Mutational analysis of a minibinder against the Tn552 DNA-invertase bin3

The target is the putative transposon Tn552 DNA-invertase bin3 from Lachnospiraceae.

Target sequence: MSKTYGYARVSSKEQHLDRQILRLQEYVEKDQIIVDKQSGATLERPGYQALKGQLGLRAGDVLYICSLDRLSRNKNDLKNEIRWFQEHDVRLMILDLPTSMIQVPKGQEWIIQMVENILIEVLASIAENERNTTRQRQRGNRSRPDER

Starting binder sequence: MTKKEMYQIEAKMYEKLYLKAEKELKDAIDEVGRKGWGRLYRKLMKSFRKIQGLYEFARAEKNAEFKAFRMKTVHLATRTVTKIIRKALANN

Structure prediction before any mutation:
Amino acid sequence: MSKTYGYARVSSKEQHLDRQILRLQEYVEKDQIIVDKQSGATLERPGYQALKGQLGLRAGDVLYICSLDRLSRNKNDLKNEIRWFQEHDVRLMILDLPTSMIQVPKGQEWIIQMVENILIEVLASIAENERNTTRQRQRGNRSRPDER
Amino acid sequence: MTKKEMYQIEAKMYEKLYLKAEKELKDAIDEVGRKGWGRLYRKLMKSFRKIQGLYEFARAEKNAEFKAFRMKTVHLATRTVTKIIRKALANN
Repeated sequence: MSKTYGYARVSSKEQHLDRQILRLQEYVEKDQIIVDKQSGATLERPGYQALKGQLGLRAGDVLYICSLDRLSRNKNDLKNEIRWFQEHDVRLMILDLPTSMIQVPKGQEWIIQMVENILIEVLASIAENERNTTRQRQRGNRSRPDER
Repeated sequence: MTKKEMYQIEAKMYEKLYLKAEKELKDAIDEVGRKGWGRLYRKLMKSFRKIQGLYEFARAEKNAEFKAFRMKTVHLATRTVTKIIRKALANN
């Protein structure tokens, strides 16, 4: 029998957790929603790591998250996490990516994988563009960050 | 109505929706180009051509159920990419 979990991640000073919980509750009971609260730039996610541990997600289980940035904002990290779910036969349902949530006929998983790769590339391209715009402003308009 | 006929109707519906979404995606990418973001524009056009390739695979599919699934998938993917691009445009 498969189990269904949710995962939410927020900073310690934000109330956005309530919105994530509300959205996830359409699919998952509240006591099955794992929450990580973190401050600053730390990458530690004890709830997420416990889900990936031996006593957490198993083949056939389902995990719901609101968006890909709940896993990582780094392209390579996102690809590694998606591969992990595929290799462990855990269905990742992403509320902001409807293609992740449709029923997939046997043998048709490849098109979902191709769509996910396209989406990751689009997100990475936009992030690169935002970095380039920031560098252009720093060269033209701002002092170096260490002088703030 | 048979399941095959139901899938054929579904595939035709999603193909029409995809073709509309394809135009909306192209329009969003063209706005990126008008912003002077040439590198982003070229990368998004590469993604656009990959989406068009997936559409051609869906169009060539002979199995009614798989064709309906593929048309639905490429339609939803196209709308999702457009939303992501439009959000980036709105933030700048």

All structures and effects described here are computed predictions, and none has been measured.

1. The first variant introduces S47F, E65M, A77Y and T80Y into the binder. In the parent sequence, Ala77 rests on target Val115 and Thr80 on target Leu119, while Ser47 and Glu65 only graze the target. Computed binding goes down. The binder shifts to a different pose, with Phe47 and Tyr77 both against target Ile111 and Tyr80 against target Leu97, Thr99 and Val115. Three new rings may be more than the original arrangement can accommodate.

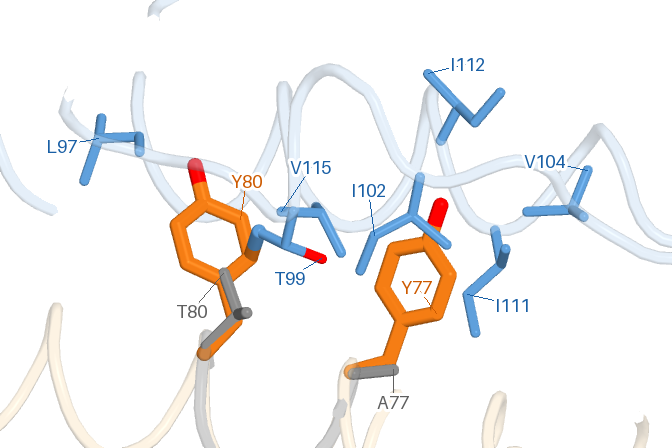
A77Y and T80Y near target Leu97, Thr99, Ile111 and Val115, with the old binder laid onto the new pose (old side chains gray, new ones orange, target residues blue). These views use one predicted model apiece and draw its polar contacts as dashes; the text follows the consensus of the predictions, so the two can differ.

2. Mutations I51L, L54V and R70H alter binder residues that touch target Ile118, Met114 and Gln108, respectively. Predicted binding is unchanged, and the parent sequence is retained. Leu51 still meets target Ile118, Val54 moves to target Ile111 and Val115, and His70 preserves the arginine's hydrogen bond to target Gln108. The replacements appear to do much the same work as the originals.

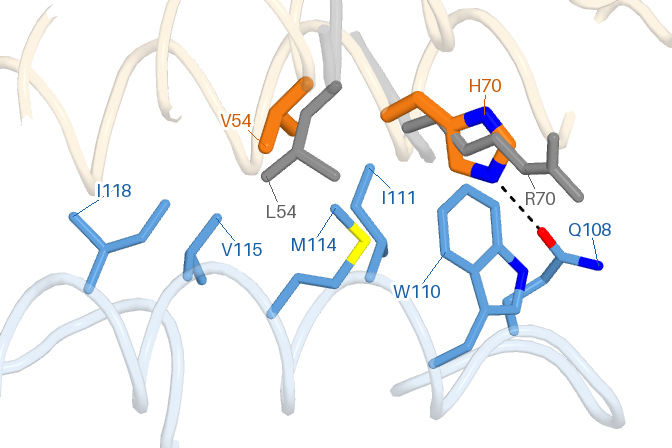
L54V and R70H with target Gln108, Trp110, Ile111, Met114 and Val115.

3. This variant combines L40F, S47E and F69Y. Binder Leu40 lies against target Ser125, Ile126 and Asn129, Ser47 is near target Ile118 and Val122, and Phe69 sits among target Ile102, Val104, Pro105 and Ile111. The calculation strongly disfavors the combination. No reliable pose emerges, so new contacts cannot be assigned. A carboxylate and a hydroxyl beside nonpolar surfaces could be costly, as could extra bulk at position 40.

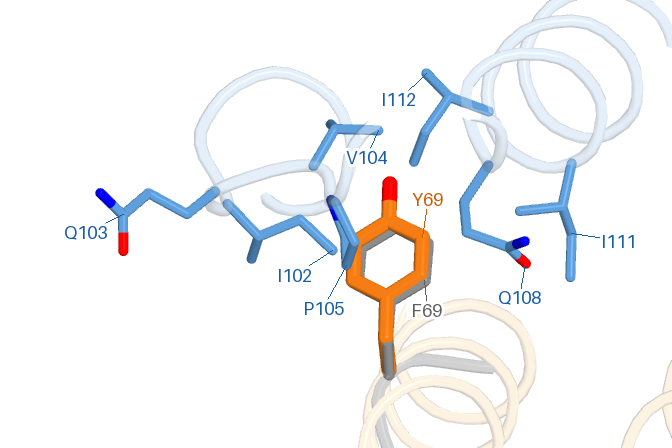
F69Y, laid onto the earlier pose, among target Ile102, Val104, Pro105 and Ile111.

4. The single mutation T80S removes a methyl group from a binder residue that touches target Leu119. Computed binding holds steady, and the mutation is not kept. Ser80 only brushes target Asp96, Leu97, Pro98 and Leu119, which suggests that the threonine's packing contributes little.

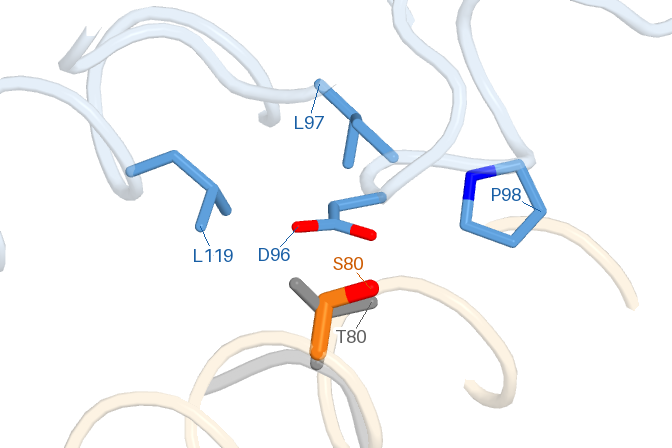
T80S beside target Asp96, Leu97, Pro98 and Leu119.

5. Next come K43N, L44Q, L54N and R70K. Binder Lys43 forms a salt bridge with target Glu128, Leu44 and Leu54 cover target Val122 and Met114, and Arg70 hydrogen bonds to target Gln108. Predicted binding is greatly reduced, and the binder cannot be placed with confidence. Amides facing a hydrophobic surface give up water without gaining partners, which, with the loss of the charge at position 43, may account for the result.

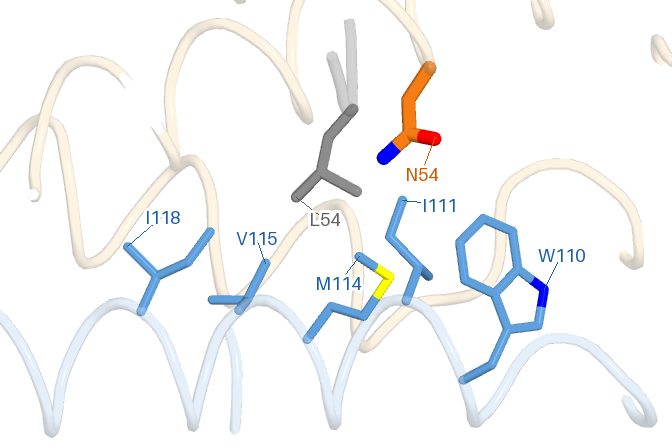
L54N, laid onto the earlier pose, near target Ile111, Met114, Val115 and Ile118.

6. Mutation E65G removes a binder side chain that just reaches target Pro105. The effect is computed to be neutral, and the parent sequence stands. Gly65 makes no lasting contact, consistent with a peripheral position.

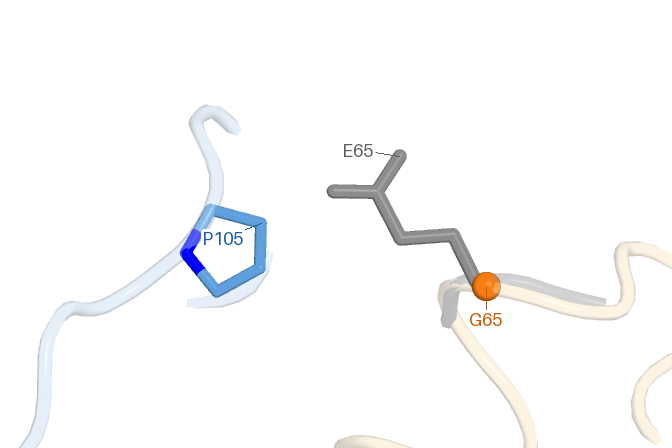
E65G near target Pro105.

7. Mutations L40I, F57W, F66A and T73Q are made together. Binder Leu40 touches the target helix around Ile126, Phe57 meets target Trp110, Phe66 covers target Pro105 and Gln108, and Thr73 contacts target Ile111. Computed binding goes down sharply. Without a dependable pose the cause is uncertain, although removing the ring at 66 and placing a longer polar group at 73 could both disturb packing.

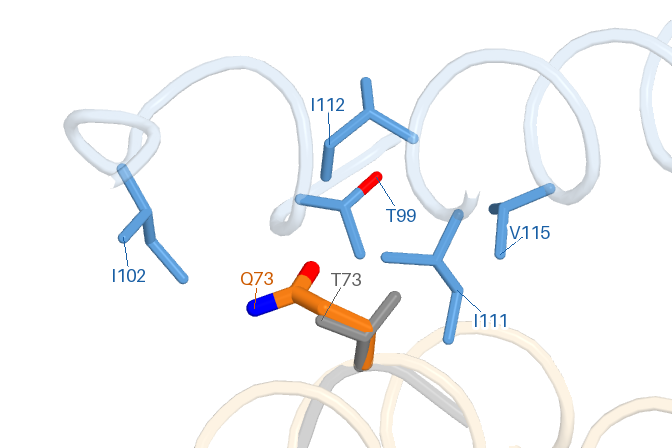
T73Q with target Thr99, Ile102, Ile111, Ile112 and Val115.

8. This variant carries L40V, K50H, L54S and E65V. The original binder residues touch target Ile126, Ile118, Met114 and, faintly, Pro105, in that order. The set is computed to be unfavorable. Val40 keeps target Ser125 and Asn129 but no longer reaches Ile126. Binder His50 and Ser54 retain their partners, and Ser47 gains a hydrogen bond to target Glu121. Reduced hydrophobic coverage at 40 and 54 plausibly outweighs that gain.

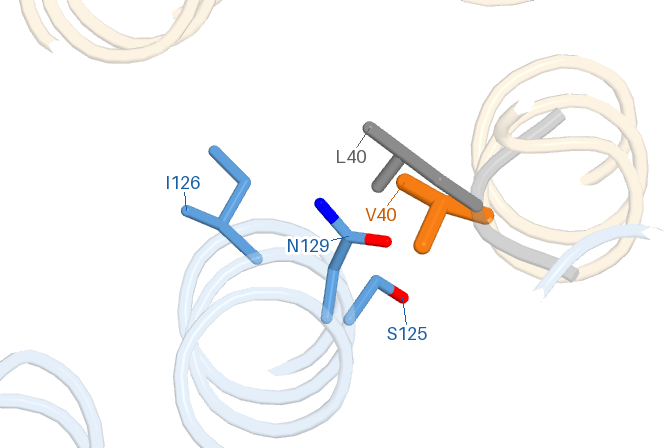
L40V against target Ser125, Ile126 and Asn129.

9. Mutations R70Y, T80D, I84F and A88F all lie on the binder's third helix. Arg70 hydrogen bonds to target Gln108, while Thr80, Ile84 and Ala88 touch target Leu119, Leu123 and Ile126, respectively. Predicted binding is improved, and this variant becomes the parent sequence. Tyr70 keeps the hydrogen bond, Asp80 bonds to the backbone and side chain of target Thr99, Phe84 spreads across target Leu68, Leu97, Leu119, Val122 and Leu123, and Phe88 covers target Ile126. Binder Ser47 and Lys50 also engage target Glu121. New polar pairing and fuller packing may both help, but no mutation can be credited alone.

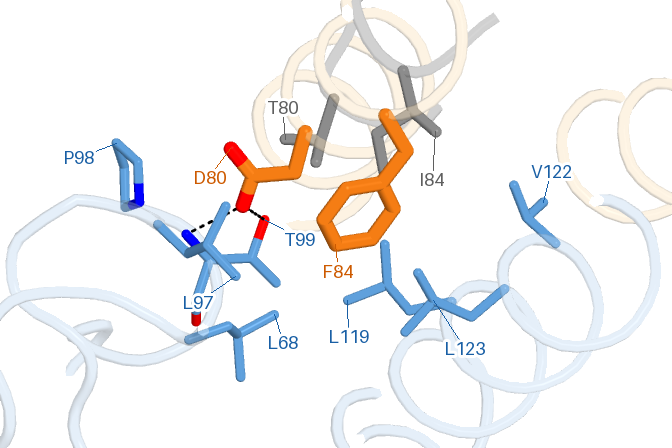
I84F and T80D with target Leu68, Leu97, Thr99, Leu119 and Leu123.

10. The next mutations are L44A, Y70W and F84L. Binder Leu44 touches target Val122, Tyr70 bonds to target Gln108, and Phe84 occupies the target's leucine-rich patch. Predicted binding stays about level, so none is retained. Ala44 loses contact, Trp70 reproduces the tyrosine's interactions, and Leu84 reaches only target Val122 and Leu123. The broad reach of Phe84 therefore seems dispensable.

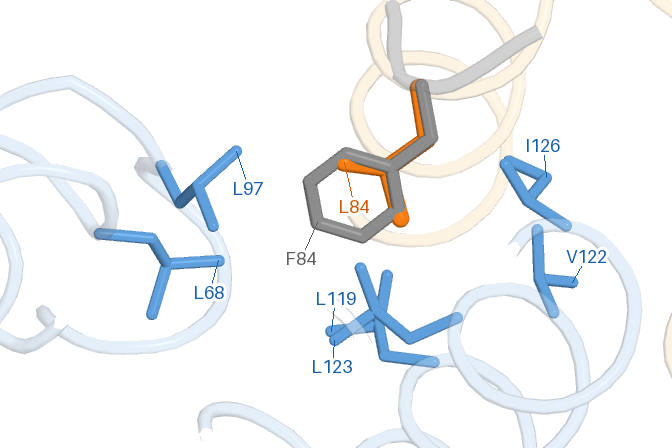
F84L among target Leu68, Leu97, Leu119, Val122 and Leu123.

11. Mutations K46L, S47R and K83F replace three polar binder residues. Lys46 has no stable partner, Ser47 hydrogen bonds to target Glu121, and Lys83 bonds to the backbone of target Asp96. The calculation shows no clear preference, and the parent sequence stays. Arg47 forms a salt bridge with target Glu121 and lies along Ile118 and Val122, whereas binder Leu46 and Phe83 make no lasting contact. Gains and losses may cancel.

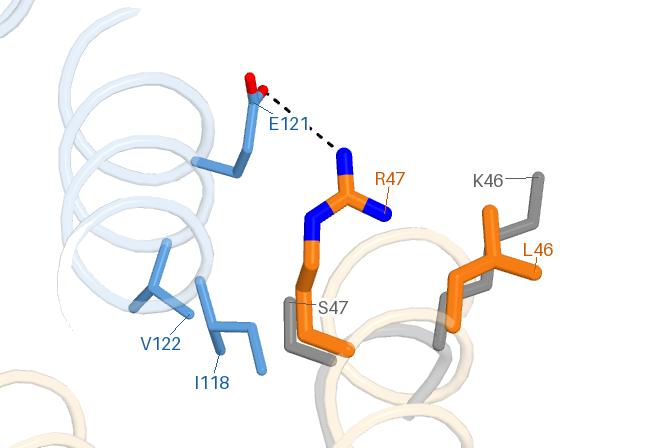
S47R and K46L near target Ile118, Glu121 and Val122.

12. This variant contains F57L, A77L, D80T and F84M. Binder Phe57 touches target Trp110, Ala77 touches target Val115, Asp80 bonds to target Thr99, and Phe84 covers the leucine-rich patch. Predicted binding is reduced. Leu77 reaches target Val115, Ile118 and Leu119, but Leu57 loses its partner, Met84 covers less of the patch, and Thr80 keeps only target Leu97. The missing hydrogen bonds to target Thr99 are one likely cause, and lost aromatic packing is another.

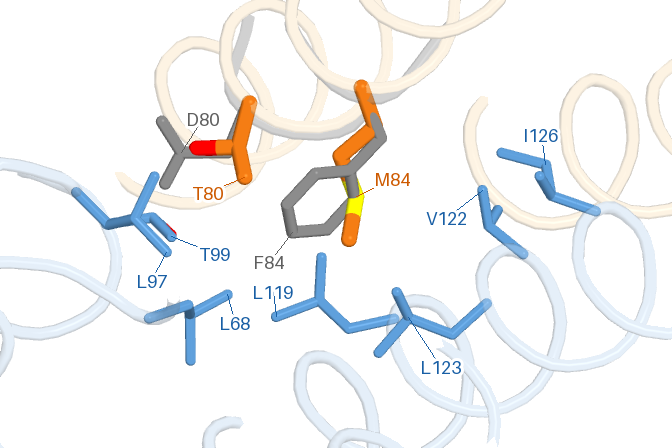
F84M and D80T with target Leu97, Thr99, Leu119 and Leu123.

13. Mutations G38R, K50R and Y70I follow. The backbone of binder Gly38 bonds to target Asp146, Lys50 pairs with target Glu121, and Tyr70 contacts target Gln108, Trp110 and Ile111. Computed binding is essentially unchanged, and the variant is set aside. Arg38 rests against target Asp146, Arg50 keeps only target Ile118, and Ile70 keeps only target Ile111. Neither the salt bridge at 50 nor the hydrogen bond at 70 appears essential.

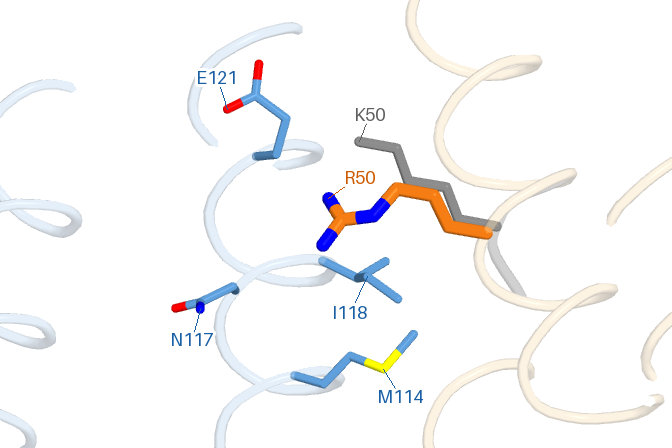
K50R beside target Met114, Asn117, Ile118 and Glu121.

14. The single mutation L54F changes a binder residue that lies on target Met114. Computed binding goes up, and Phe54 enters the parent sequence. The ring spans target Ile111, Met114 and Val115, although binder Thr73 and Ala77 give up contacts with that surface. Here the gain belongs to one mutation, probably because the larger nonpolar side chain covers this part of the target helix more completely.

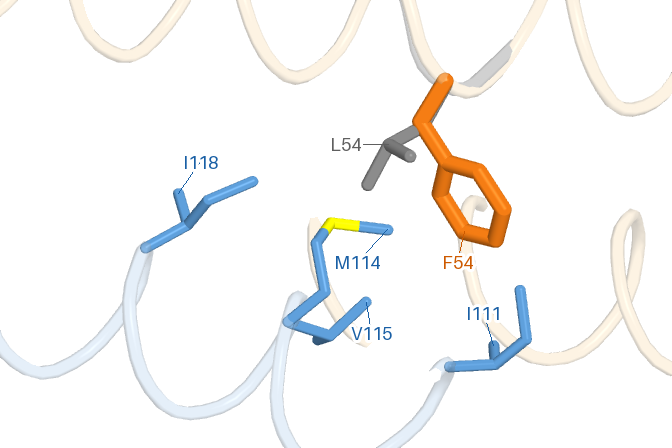
L54F against target Ile111, Met114, Val115 and Ile118.

15. Mutation G33K falls in the binder's first helix, where the glycine has no persistent target contact. Predicted binding is unchanged, and glycine is kept. The lysine finds no partner either, as expected for a site outside the interface.

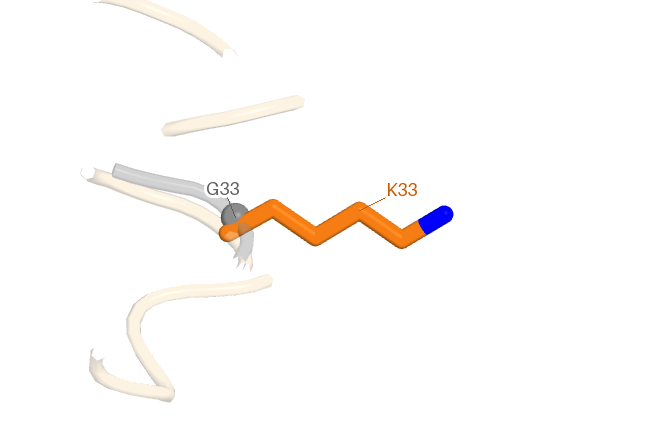
G33K, with no target residue close enough to be drawn.

16. This variant brings together K35Q, S47L, I51Y and F84M. Binder Lys35 grazes target Pro145, Ser47 bonds to target Glu121, Ile51 touches target Ile118, and Phe84 sits on the leucine-rich patch. The set is computed to be neutral and is not adopted. Leu47 and Tyr51 both meet target Ile118, and Met84 retains target Leu119, Val122 and Leu123. Methionine thus seems acceptable at 84, making it a less likely cause of the decline in variant 12.

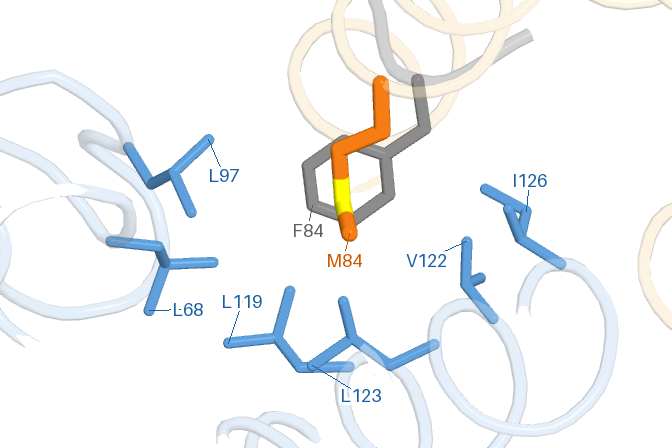
F84M among target Leu97, Leu119, Val122 and Leu123.

17. The mutations here are S47M, F66L, K72F and V81L. Binder Ser47 bonds to target Glu121, Phe66 covers target Pro105 and Gln108, Lys72 skims target Ile102, and Val81 touches target Leu119 and Val122. Computed binding hardly moves, leaving the parent sequence in place. Met47 lies against target Glu121 and Val122, Leu66 keeps target Gln108, Leu81 keeps target Val122, and Phe72 remains marginal. New packing at 47 may offset the small losses.

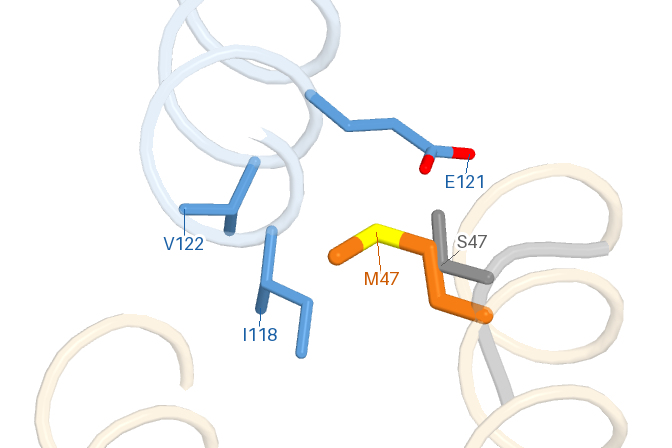
S47M beside target Ile118, Glu121 and Val122.

18. Mutations W37M, A77L and F84V redistribute hydrophobic bulk. Binder Trp37, in a loop, touches target Asn129 and Pro145, the Ala77 backbone bonds to target Thr99, and Phe84 covers the leucine-rich patch. The variant is favored by the calculation and becomes the parent sequence. Met37 keeps target Asn129, Leu77 adds packing against target Thr99 and Ile118, and Val84 makes only glancing contact. Binder Lys87 gains a salt bridge with target Asp69. A larger residue at 77 with a smaller one at 84 may seat the helix better, though the effects cannot be separated.

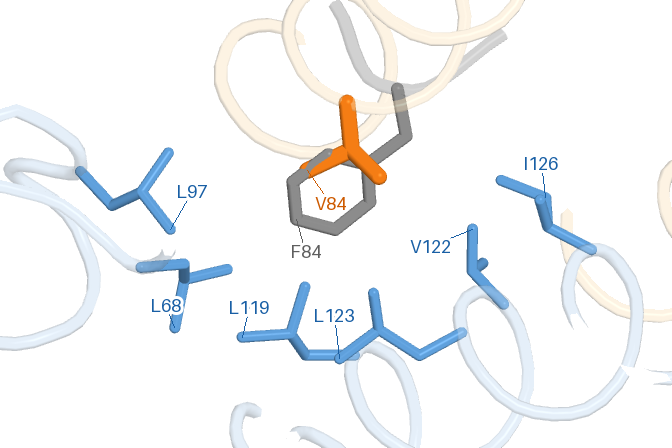
F84V near target Leu119, Val122, Leu123 and Ile126.

19. This variant carries E56R, T73L and D80T. Binder Glu56 has no stable contact, Thr73 lightly touches the target around Ile102 and Ile111, and Asp80 hydrogen bonds to target Thr99. The combination is computed to be strongly unfavorable. Leu73 fits against target Thr99, Ile102, Ile111, Ile112 and Val115, and Arg56 remains unpaired. However, Thr80 and the backbone of binder Leu76 lack the parent's hydrogen bonds to target Thr99. The same losses accompany D80T in variant 12, which implicates this mutation without isolating it; crowding at 73 may also contribute.

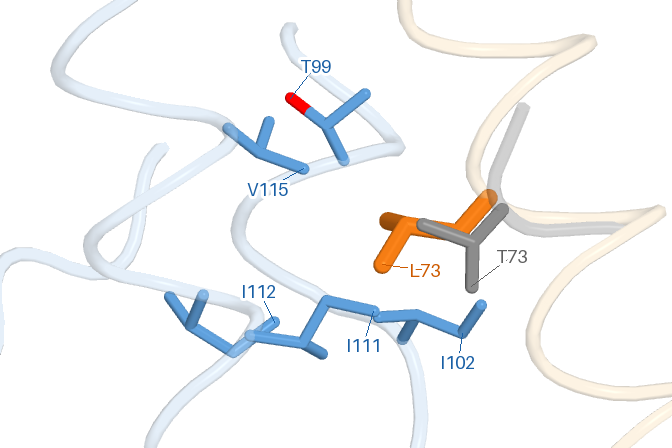
T73L among target Thr99, Ile102, Ile111, Ile112 and Val115.

The best design overall is variant 18, which differs from the start by W37M, L54F, R70Y, A77L, T80D, I84V and A88F. Its predicted binding is greatly improved, and its interface is modelled with confidence.

Final binder sequence: MTKKEMYQIEAKMYEKLYLKAEKELKDAIDEVGRKGMGRLYRKLMKSFRKIQGFYEFARAEKNAEFKAFYMKTVHLLTRDVTKVIRKFLANN

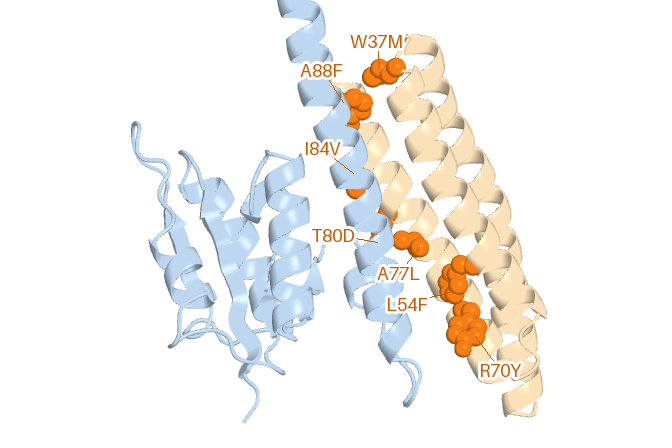
The final complex, with the target pale blue, the binder pale orange and the side chains that differ from the start as orange spheres.

The predictions favor a binder whose second and third helices cover the target's hydrophobic surface from Trp110 to Ile126 and the preceding loop. Binder Leu40, Ile51, Phe54, Phe57, Phe69, Tyr70, Leu76, Leu77 and Phe88 supply much of this packing, and the clearest single preference is for phenylalanine over leucine at 54. Among polar residues, aspartate at 80 appears most valuable, since it hydrogen bonds to target Thr99. Binder Lys43, Lys50 and Lys87 pair with target Glu128, Glu121 and Asp69, respectively.

Binder positions 47 and 70 accept varied side chains, and 84 accepts nonpolar ones from valine to phenylalanine. The calculations disfavor combinations that put small polar residues at 54, replace Asp80 with threonine, or crowd rings into 47, 77 and 80 together. Every variant that alters Leu40 or Phe57 also has reduced predicted binding, although these cautions all rest on mutations made in groups.